Target, the bacterial toxin HicA: MTSFKPKEVVKILRKLGFTEKRQKGSHLIMYNPNSNITIPVPMHSKDLKKGLLKGIIKDAESTEKEFLKLK

Starting nanobody, numbered sequentially along its chain: QVQLQESGGGLVQAGGSLRLSCAASGSTSGIDLMGWYRQAPGKQREFVAISGDGDAEYAGSVKGRFTISRDNAKNTVYLQMNSLEPEDTAVYYCNVLDPDDQYWGQGTQVTVSA

The two are predicted to dock like this:
Amino acid sequence: MTSFKPKEVVKILRKLGFTEKRQKGSHLIMYNPNSNITIPVPMHSKDLKKGLLKGIIKDAESTEKEFLKLK
Amino acid sequence: QVQLQESGGGLVQAGGSLRLSCAASGSTSGIDLMGWYRQAPGKQREFVAISGDGDAEYAGSVKGRFTISRDNAKNTVYLQMNSLEPEDTAVYYCNVLDPDDQYWGQGTQVTVSA
């Protein structure tokens, strides 16, 4: 799986219809008002761990290929 | 490295209340957020509530009816569910986040009868 940084994930989620709702602790809460999906994204400078990234992609109802395309 | 144990689920009539608990153990010093998601049969898992230090975020469908709270000394998060409706029927999952990872419990069933 290709590596993604938190800011790249936030950008991709915005392209998928998510908006930035609120920062809580070290996480940015992303929300899609059309699907009512909420996804916390950790906001640090390093690559996201693969397990966490897979969970975010699944929660976004997306695929790794779609994330790569939108990167 | 973090283990989660949910409790407090069960069967309740519409309009009733339940209180869910989730205790975290193991490598708990890095825990940032604790929260709840739920999954109804045939639906994708959905966000319910998440608590940071001193504040909370709720899904619109539960706002005003559900209250999340934390006991940081016990590494435990609670979900007080009031005015329950049949649409709240789901398996409720505890969710814990540190800056690098997230962890999930096994789930506890909540069933709200008409």
């Amino acid at each position: 799986m290709t590596s993604f940084k938190p800011k790249e994930v936030v950008k991709i989620l915005r392209k998928l219809g998510f908006t930035e709702k609120r920062q809580k602790g070290s996480h940015l809460i992303m929300y899609n008002p059309n699907s009512n999906i909420t996804i916390p994204v950790p906001m640090h400078s390093k690559d996201l761990k693969k397990g966490l990234l897979k969970g975010i992609i699944k929660d976004a109802e997306s695929t790794e290929k779609e994330f790569l395309k939108l990167k | 490295q973090v283990q989660l144990q949910e409790s407090g689920g069960g069967l309740v009539q519409a309009g009733g209340s339940l209180r869910l608990s989730c205790a975290a153990s193991g490598s708990t010093s890095g825990i940032d957020l604790m929260g709840w998601y739920r999954q109804a049969p045939g639906k994708q898992r959905e966000f319910v509530a998440i608590s940071g230090d001193g504040d909370a975020e709720y899904a619109g469908s539960v706002k005003g009816r559900f209250t999340i709270s934390r006991d940081n000394a016990k590494n435990t998060v609670y979900l007080q569910m009031n005015s329950l409706e049949p649409e709240d029927t789901a398996v409720y999952y505890c969710n814990v986040l540190d800056p690098d990872d997230q962890y999930w419990g096994q789930g506890t069933q909540v069933t709200v009868s008409a």

All structures and outcomes here are computed predictions, not laboratory measurements.

## Variant 1

Problem: In the binder's CDR3 loop, Asp101 forms a salt bridge with target Lys49. What does Asp101Ser do?

Solution: Predicted binding is about the same, so the starting design remains the reference, the best design so far. Ser101 makes no steady contact, suggesting that this salt bridge contributes little.

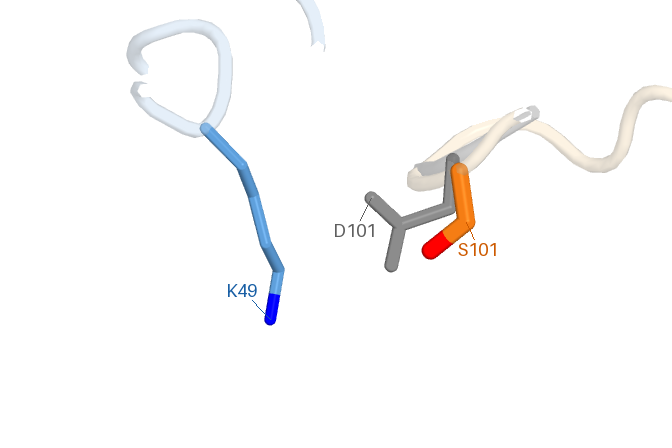
Asp101Ser near target Lys49, with the old side chain gray, the new one orange and the target blue. Here and below, any dashes link polar atoms that lie close in one sampled model; the discussion ignores those that don't recur across predictions.

## Variant 2

Problem: Asp55 in CDR2 pairs with target Lys24. How does Asp55Tyr fare?

Solution: It is predicted to impair binding. Tyr55 cannot be placed reliably, so its contacts offer no explanation, though a large ring may fit poorly here.

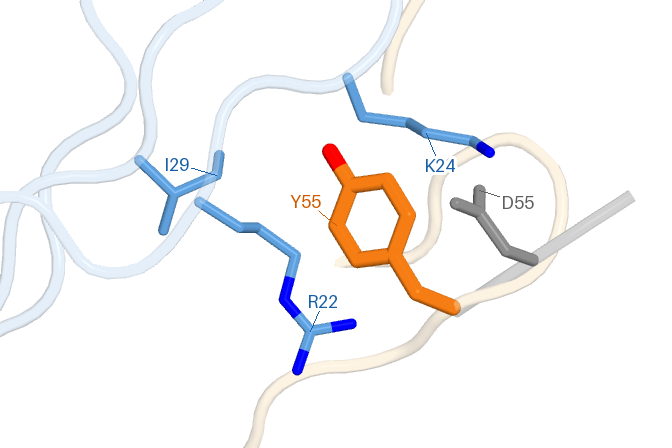
Asp55Tyr with target Arg22, Lys24 and Ile29.

## Variant 3

Problem: Leu33 in CDR1 rests against target Lys24 and His27. Glu57 in CDR2 touches target Lys21 and Lys24 and forms salt bridges with Lys21 and Arg22. What follows from Leu33Trp plus Glu57Gln?

Solution: Predicted binding is weaker. Both new side chains have uncertain positions, and added bulk, lost charge or both could be responsible.

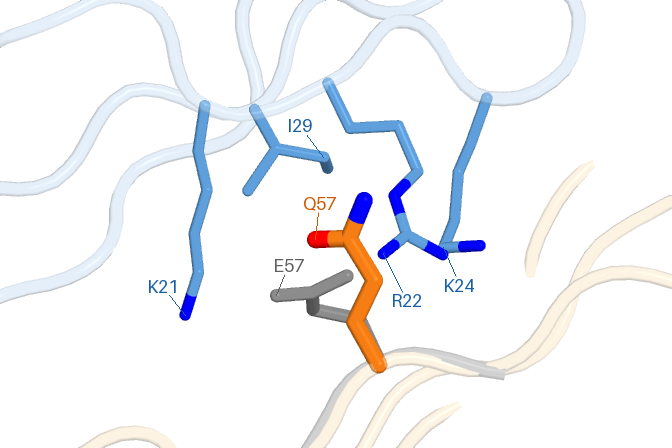
Glu57Gln overlaid on the reference pose, with target Lys21, Arg22 and Lys24.

## Variant 4

Problem: Glu57Asn alone replaces the binder acid that pairs with target Lys21 and Arg22. What is the effect?

Solution: The variant is expected to be a weaker binder. Where Asn57 sits is unclear, but a neutral amide probably suits this positive patch less well than an acid.

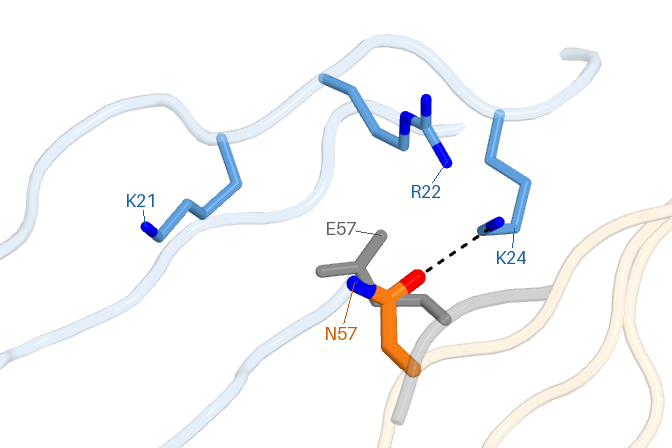
Glu57Asn with target Lys21, Arg22 and Lys24.

## Variant 5

Problem: Asp100 in CDR3 forms a salt bridge with target Lys46 and lies against Lys49. How does Asp100Tyr compare?

Solution: It is predicted to bind more tightly and becomes the reference. Tyr100 rests on target His44, and contact between the rings may outweigh the lost charge pair. Binder Asp101 gains packing against target Lys49, while binder Gln44 loses contact with target Glu61 and binder Pro99 loses its backbone hydrogen bond to target His44.

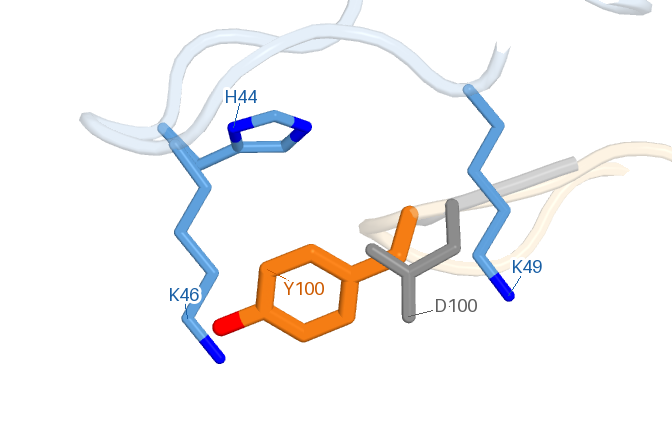
Asp100Tyr with target His44, Lys46 and Lys49.

## Variant 6

Problem: Asp32 in CDR1 touches target Gly25 and His27 and hydrogen-bonds to Ser26 and His27. What does Asp32Glu change?

Solution: Predicted binding is essentially unchanged, and the reference keeps Asp32. Glu32 preserves these contacts and adds packing against target Ser26, so either acid seems to fit.

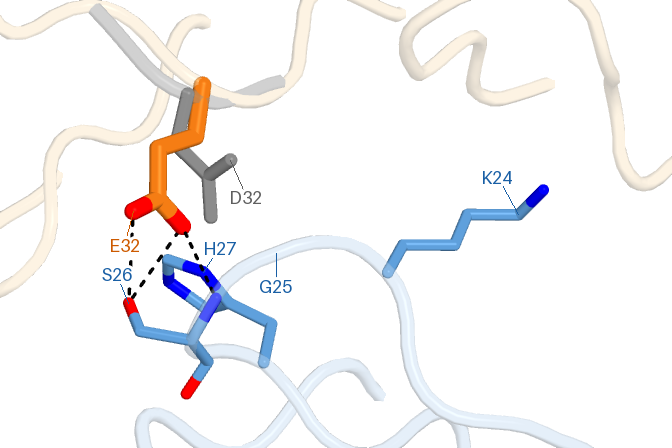
Asp32Glu with target Gly25, Ser26 and His27.

## Variant 7

Problem: In CDR3, the Asp98 backbone hydrogen-bonds to target His27, and Tyr100 lies on target His44. What happens with Asp98Thr and Tyr100Asn together?

Solution: The pair is predicted to impair binding. Thr98 only grazes target His27, and Asn100 scarcely reaches target Lys49 and Leu52. Either lost interaction could account for the result.

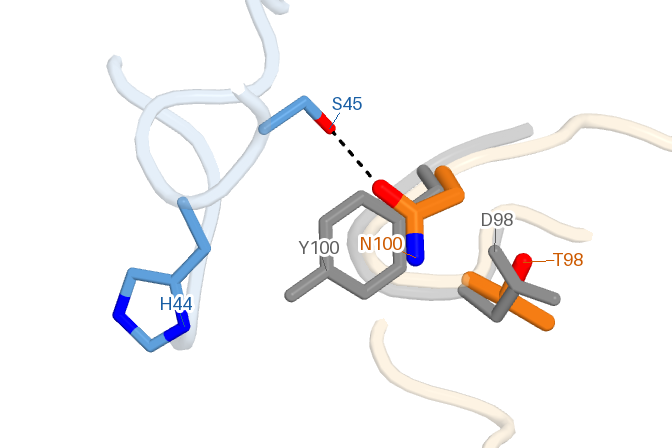
Tyr100Asn and Asp98Thr with target His44 and Ser45.

## Variant 8

Problem: Binder Asp98 bonds through its backbone to target His27, while binder Asp101 packs and pairs with target Lys49. How do Asp98Asn and Asp101Gln fare together?

Solution: This variant is predicted to bind more weakly. Asn98 makes little contact with His27, and Gln101 touches Lys49 without a salt bridge, although binder Pro99 regains its bond to target His44. The earlier tolerance of Ser101 casts suspicion on Asn98, but neither mutation is isolated.

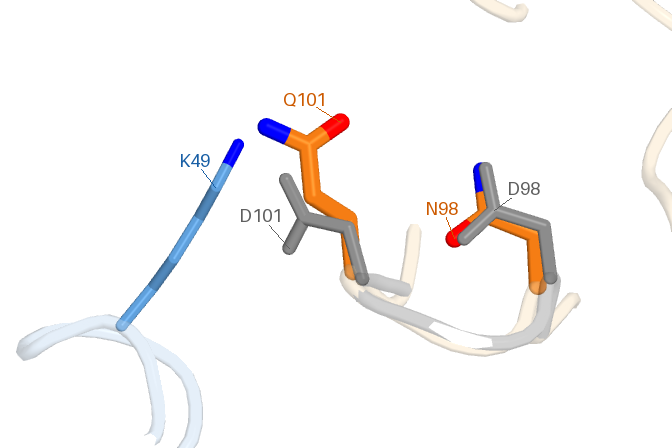
Asp101Gln and Asp98Asn with target Lys49.

## Variant 9

Problem: Binder Tyr100 contacts target His44. What does Tyr100Ser do?

Solution: Predicted binding is weaker. Ser100 lies against target Lys49 instead, and binder Pro99 recovers its bond to target His44. Since serine retains a hydroxyl, tyrosine's advantage probably comes from its ring.

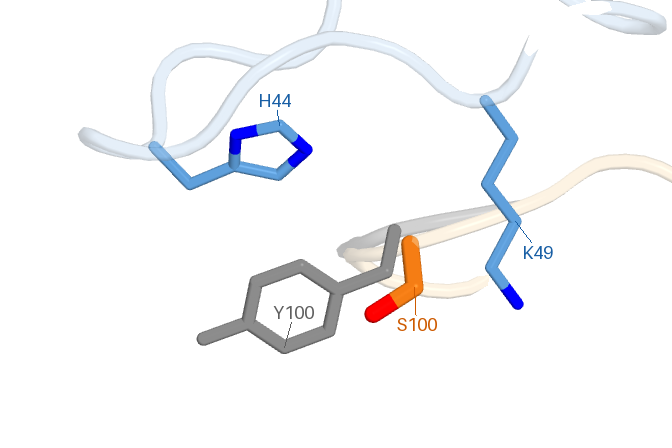
Tyr100Ser with target His44 and Lys49.

## Variant 10

Problem: Binder Asp101 has both packing contact and a salt bridge with target Lys49. What is expected of Asp101Trp?

Solution: The mutation is predicted to impair binding. Trp101 keeps only the packing, and the bond from binder Pro99 to target His44 returns. Serine gives up the salt bridge without apparent cost in the starting design, so bulk is the likelier cause.

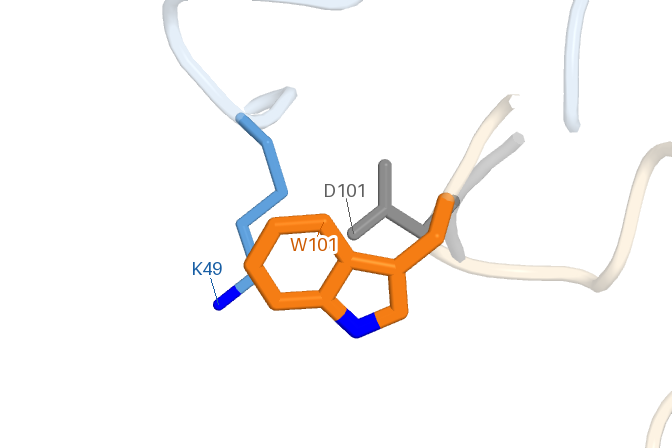
Asp101Trp with target Lys49.

## Variant 11

Problem: Binder Leu33 sits against target Lys24 and His27. How does Leu33Asp compare?

Solution: The variant is expected to be a far weaker binder. No reliable placement emerges for Asp33. Despite the nearby lysine, this site probably needs nonpolar packing, and burying a charge is costly.

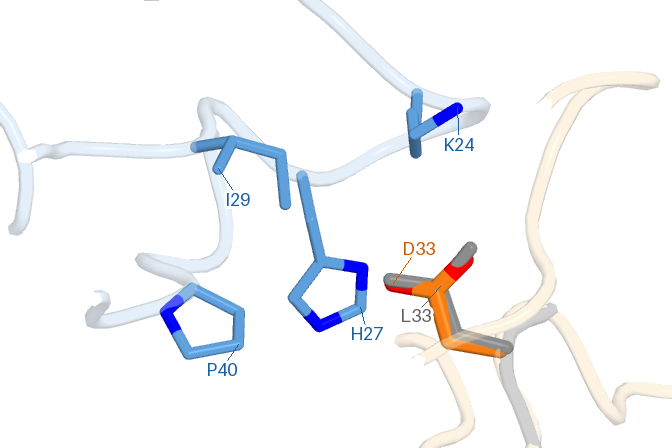
Leu33Asp overlaid on the reference pose, with target Lys24, His27, Ile29 and Pro40.

## Variant 12

Problem: In the current reference, binder Asp55 pairs with target Arg22 and Lys24, while binder Glu57 pairs with target Lys21 and touches both lysines. What results from Asp55Gly with Glu57Asp?

Solution: Predicted binding is stronger, and both mutations enter the reference. Binder Gly55 hydrogen-bonds through its backbone to target Lys24, while Asp57 lies against Lys24 and forms salt bridges with all three basic residues. Glycine may let the loop position the shorter acid well, but neither mutation can take the credit alone.

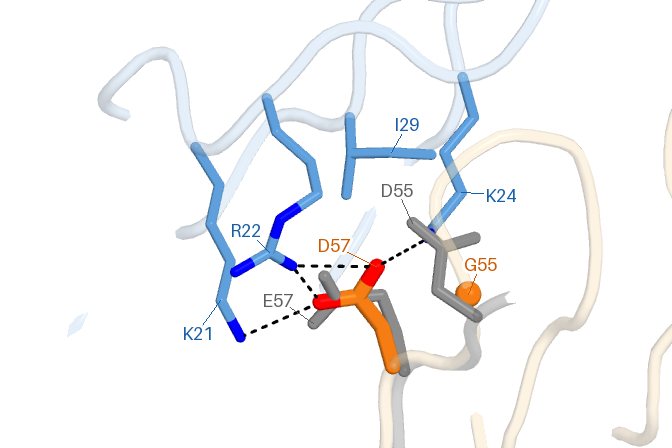
Glu57Asp and Asp55Gly with target Lys21, Arg22 and Lys24.

## Variant 13

Problem: Gln102 in CDR3 leans on target Leu52. What is the effect of Gln102Arg?

Solution: It is predicted to improve binding, giving a new reference. Arg102 keeps the Leu52 contact, hydrogen-bonds to the backbone of target Gly55 and forms a salt bridge with target Asp59. Its long stem and positive tip seem to match this helix's nonpolar and acidic parts.

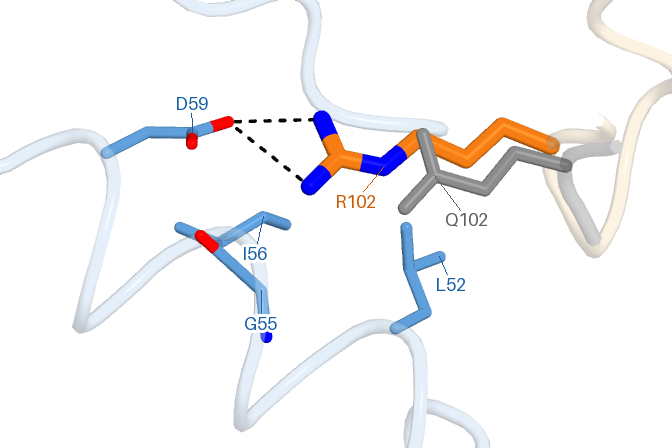
Gln102Arg with target Leu52, Gly55 and Asp59.

## Variant 14

Problem: Leu97 in CDR3 nestles against target His27 and Pro40. How does Leu97Gln fare?

Solution: The variant is predicted to bind far more weakly. Gln97 hydrogen-bonds to target His27 and touches Leu52, while binder Leu33 picks up target Pro40 and binder Arg102 loses its bond to target Gly55. The new hydrogen bond apparently cannot replace leucine's nonpolar fit.

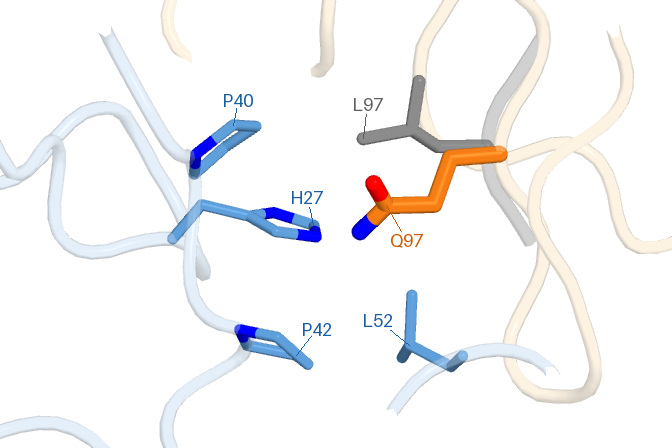
Leu97Gln with target His27, Pro40 and Leu52, the reference binder overlaid on the new pose.

## Variant 15

Problem: Binder Asp101 now touches target Lys49 without a salt bridge. What does Asp101Phe do?

Solution: Predicted binding is much weaker. Phe101 and binder Tyr100 both contact Lys49, but binder Asp98 and Arg102 lose their hydrogen bonds to target His27 and Gly55, and binder Gln44 loses packing against target Lys58. A bulky ring here may shift CDR3 and disturb the wider interface.

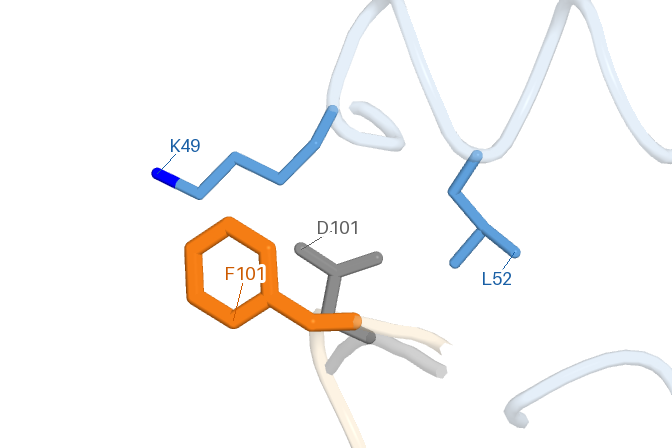
Asp101Phe with target Lys49 and Leu52.

## Variant 16

Problem: Binder Asp32 packs and hydrogen-bonds along target Gly25 to His27, while Ile50 in CDR2 just brushes target Lys24 and Pro40. What follows from Asp32Gln with Ile50Met?

Solution: Together they are predicted to impair binding greatly. Gln32 keeps the hydrogen bonds but loses the packing, and Met50 only skims Pro40. Binder Asp101 regains its salt bridge to target Lys49, while binder Gln44 loses packing against target Lys58. The tolerance of Glu32 suggests that the charge matters, but Met50 may also be responsible.

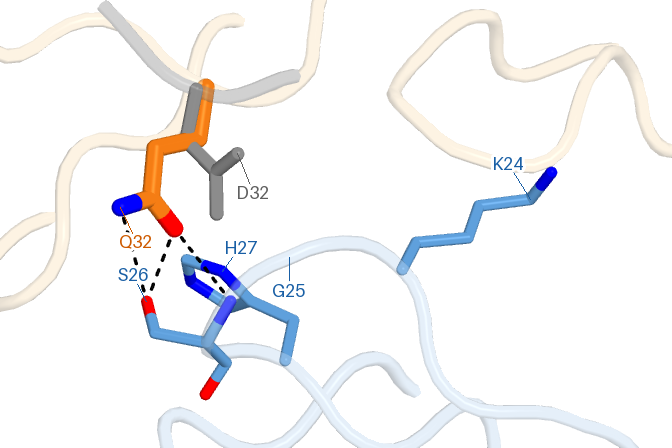
Asp32Gln with target Gly25, Ser26 and His27.

## The final design

The best design overall is variant 13: QVQLQESGGGLVQAGGSLRLSCAASGSTSGIDLMGWYRQAPGKQREFVAISGDGGADYAGSVKGRFTISRDNAKNTVYLQMNSLEPEDTAVYYCNVLDPYDRYWGQGTQVTVSA

It carries Asp55Gly, Glu57Asp, Asp100Tyr and Gln102Arg and is predicted to bind far more tightly than the starting nanobody. Confidence in its modelled interface is moderate.

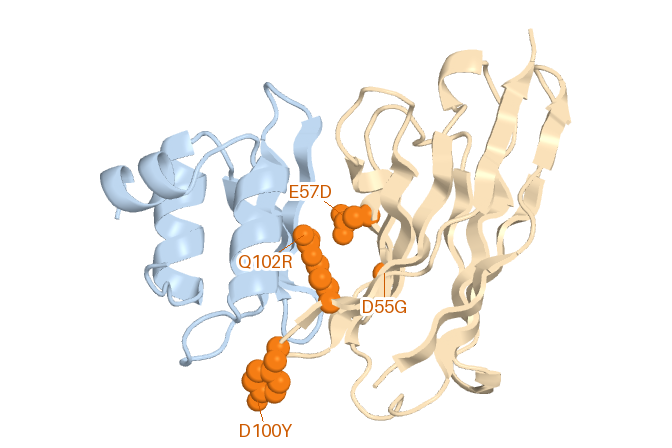
The final complex, with the target pale blue, the binder pale orange and side chains that differ from the start as orange spheres.

## What HicA wants from a binder

The predictions favor nonpolar leucines at binder positions 33 and 97, around target His27, with an acid at 32 beside target Ser26. For the target's Lys21, Arg22 and Lys24 patch, they favor an acid at binder position 57, best as aspartate combined with glycine at 55. In CDR3, they favor keeping Asp98, with Tyr100 against target His44 and Arg102 reaching target Asp59. Framework Gln44 and Phe47 also contact the target, but alternatives there are untested.

The changes to avoid, on these predictions, are polar replacements for the two leucines, neutral amides at 57 and large aromatic side chains at binder positions 55 and 101.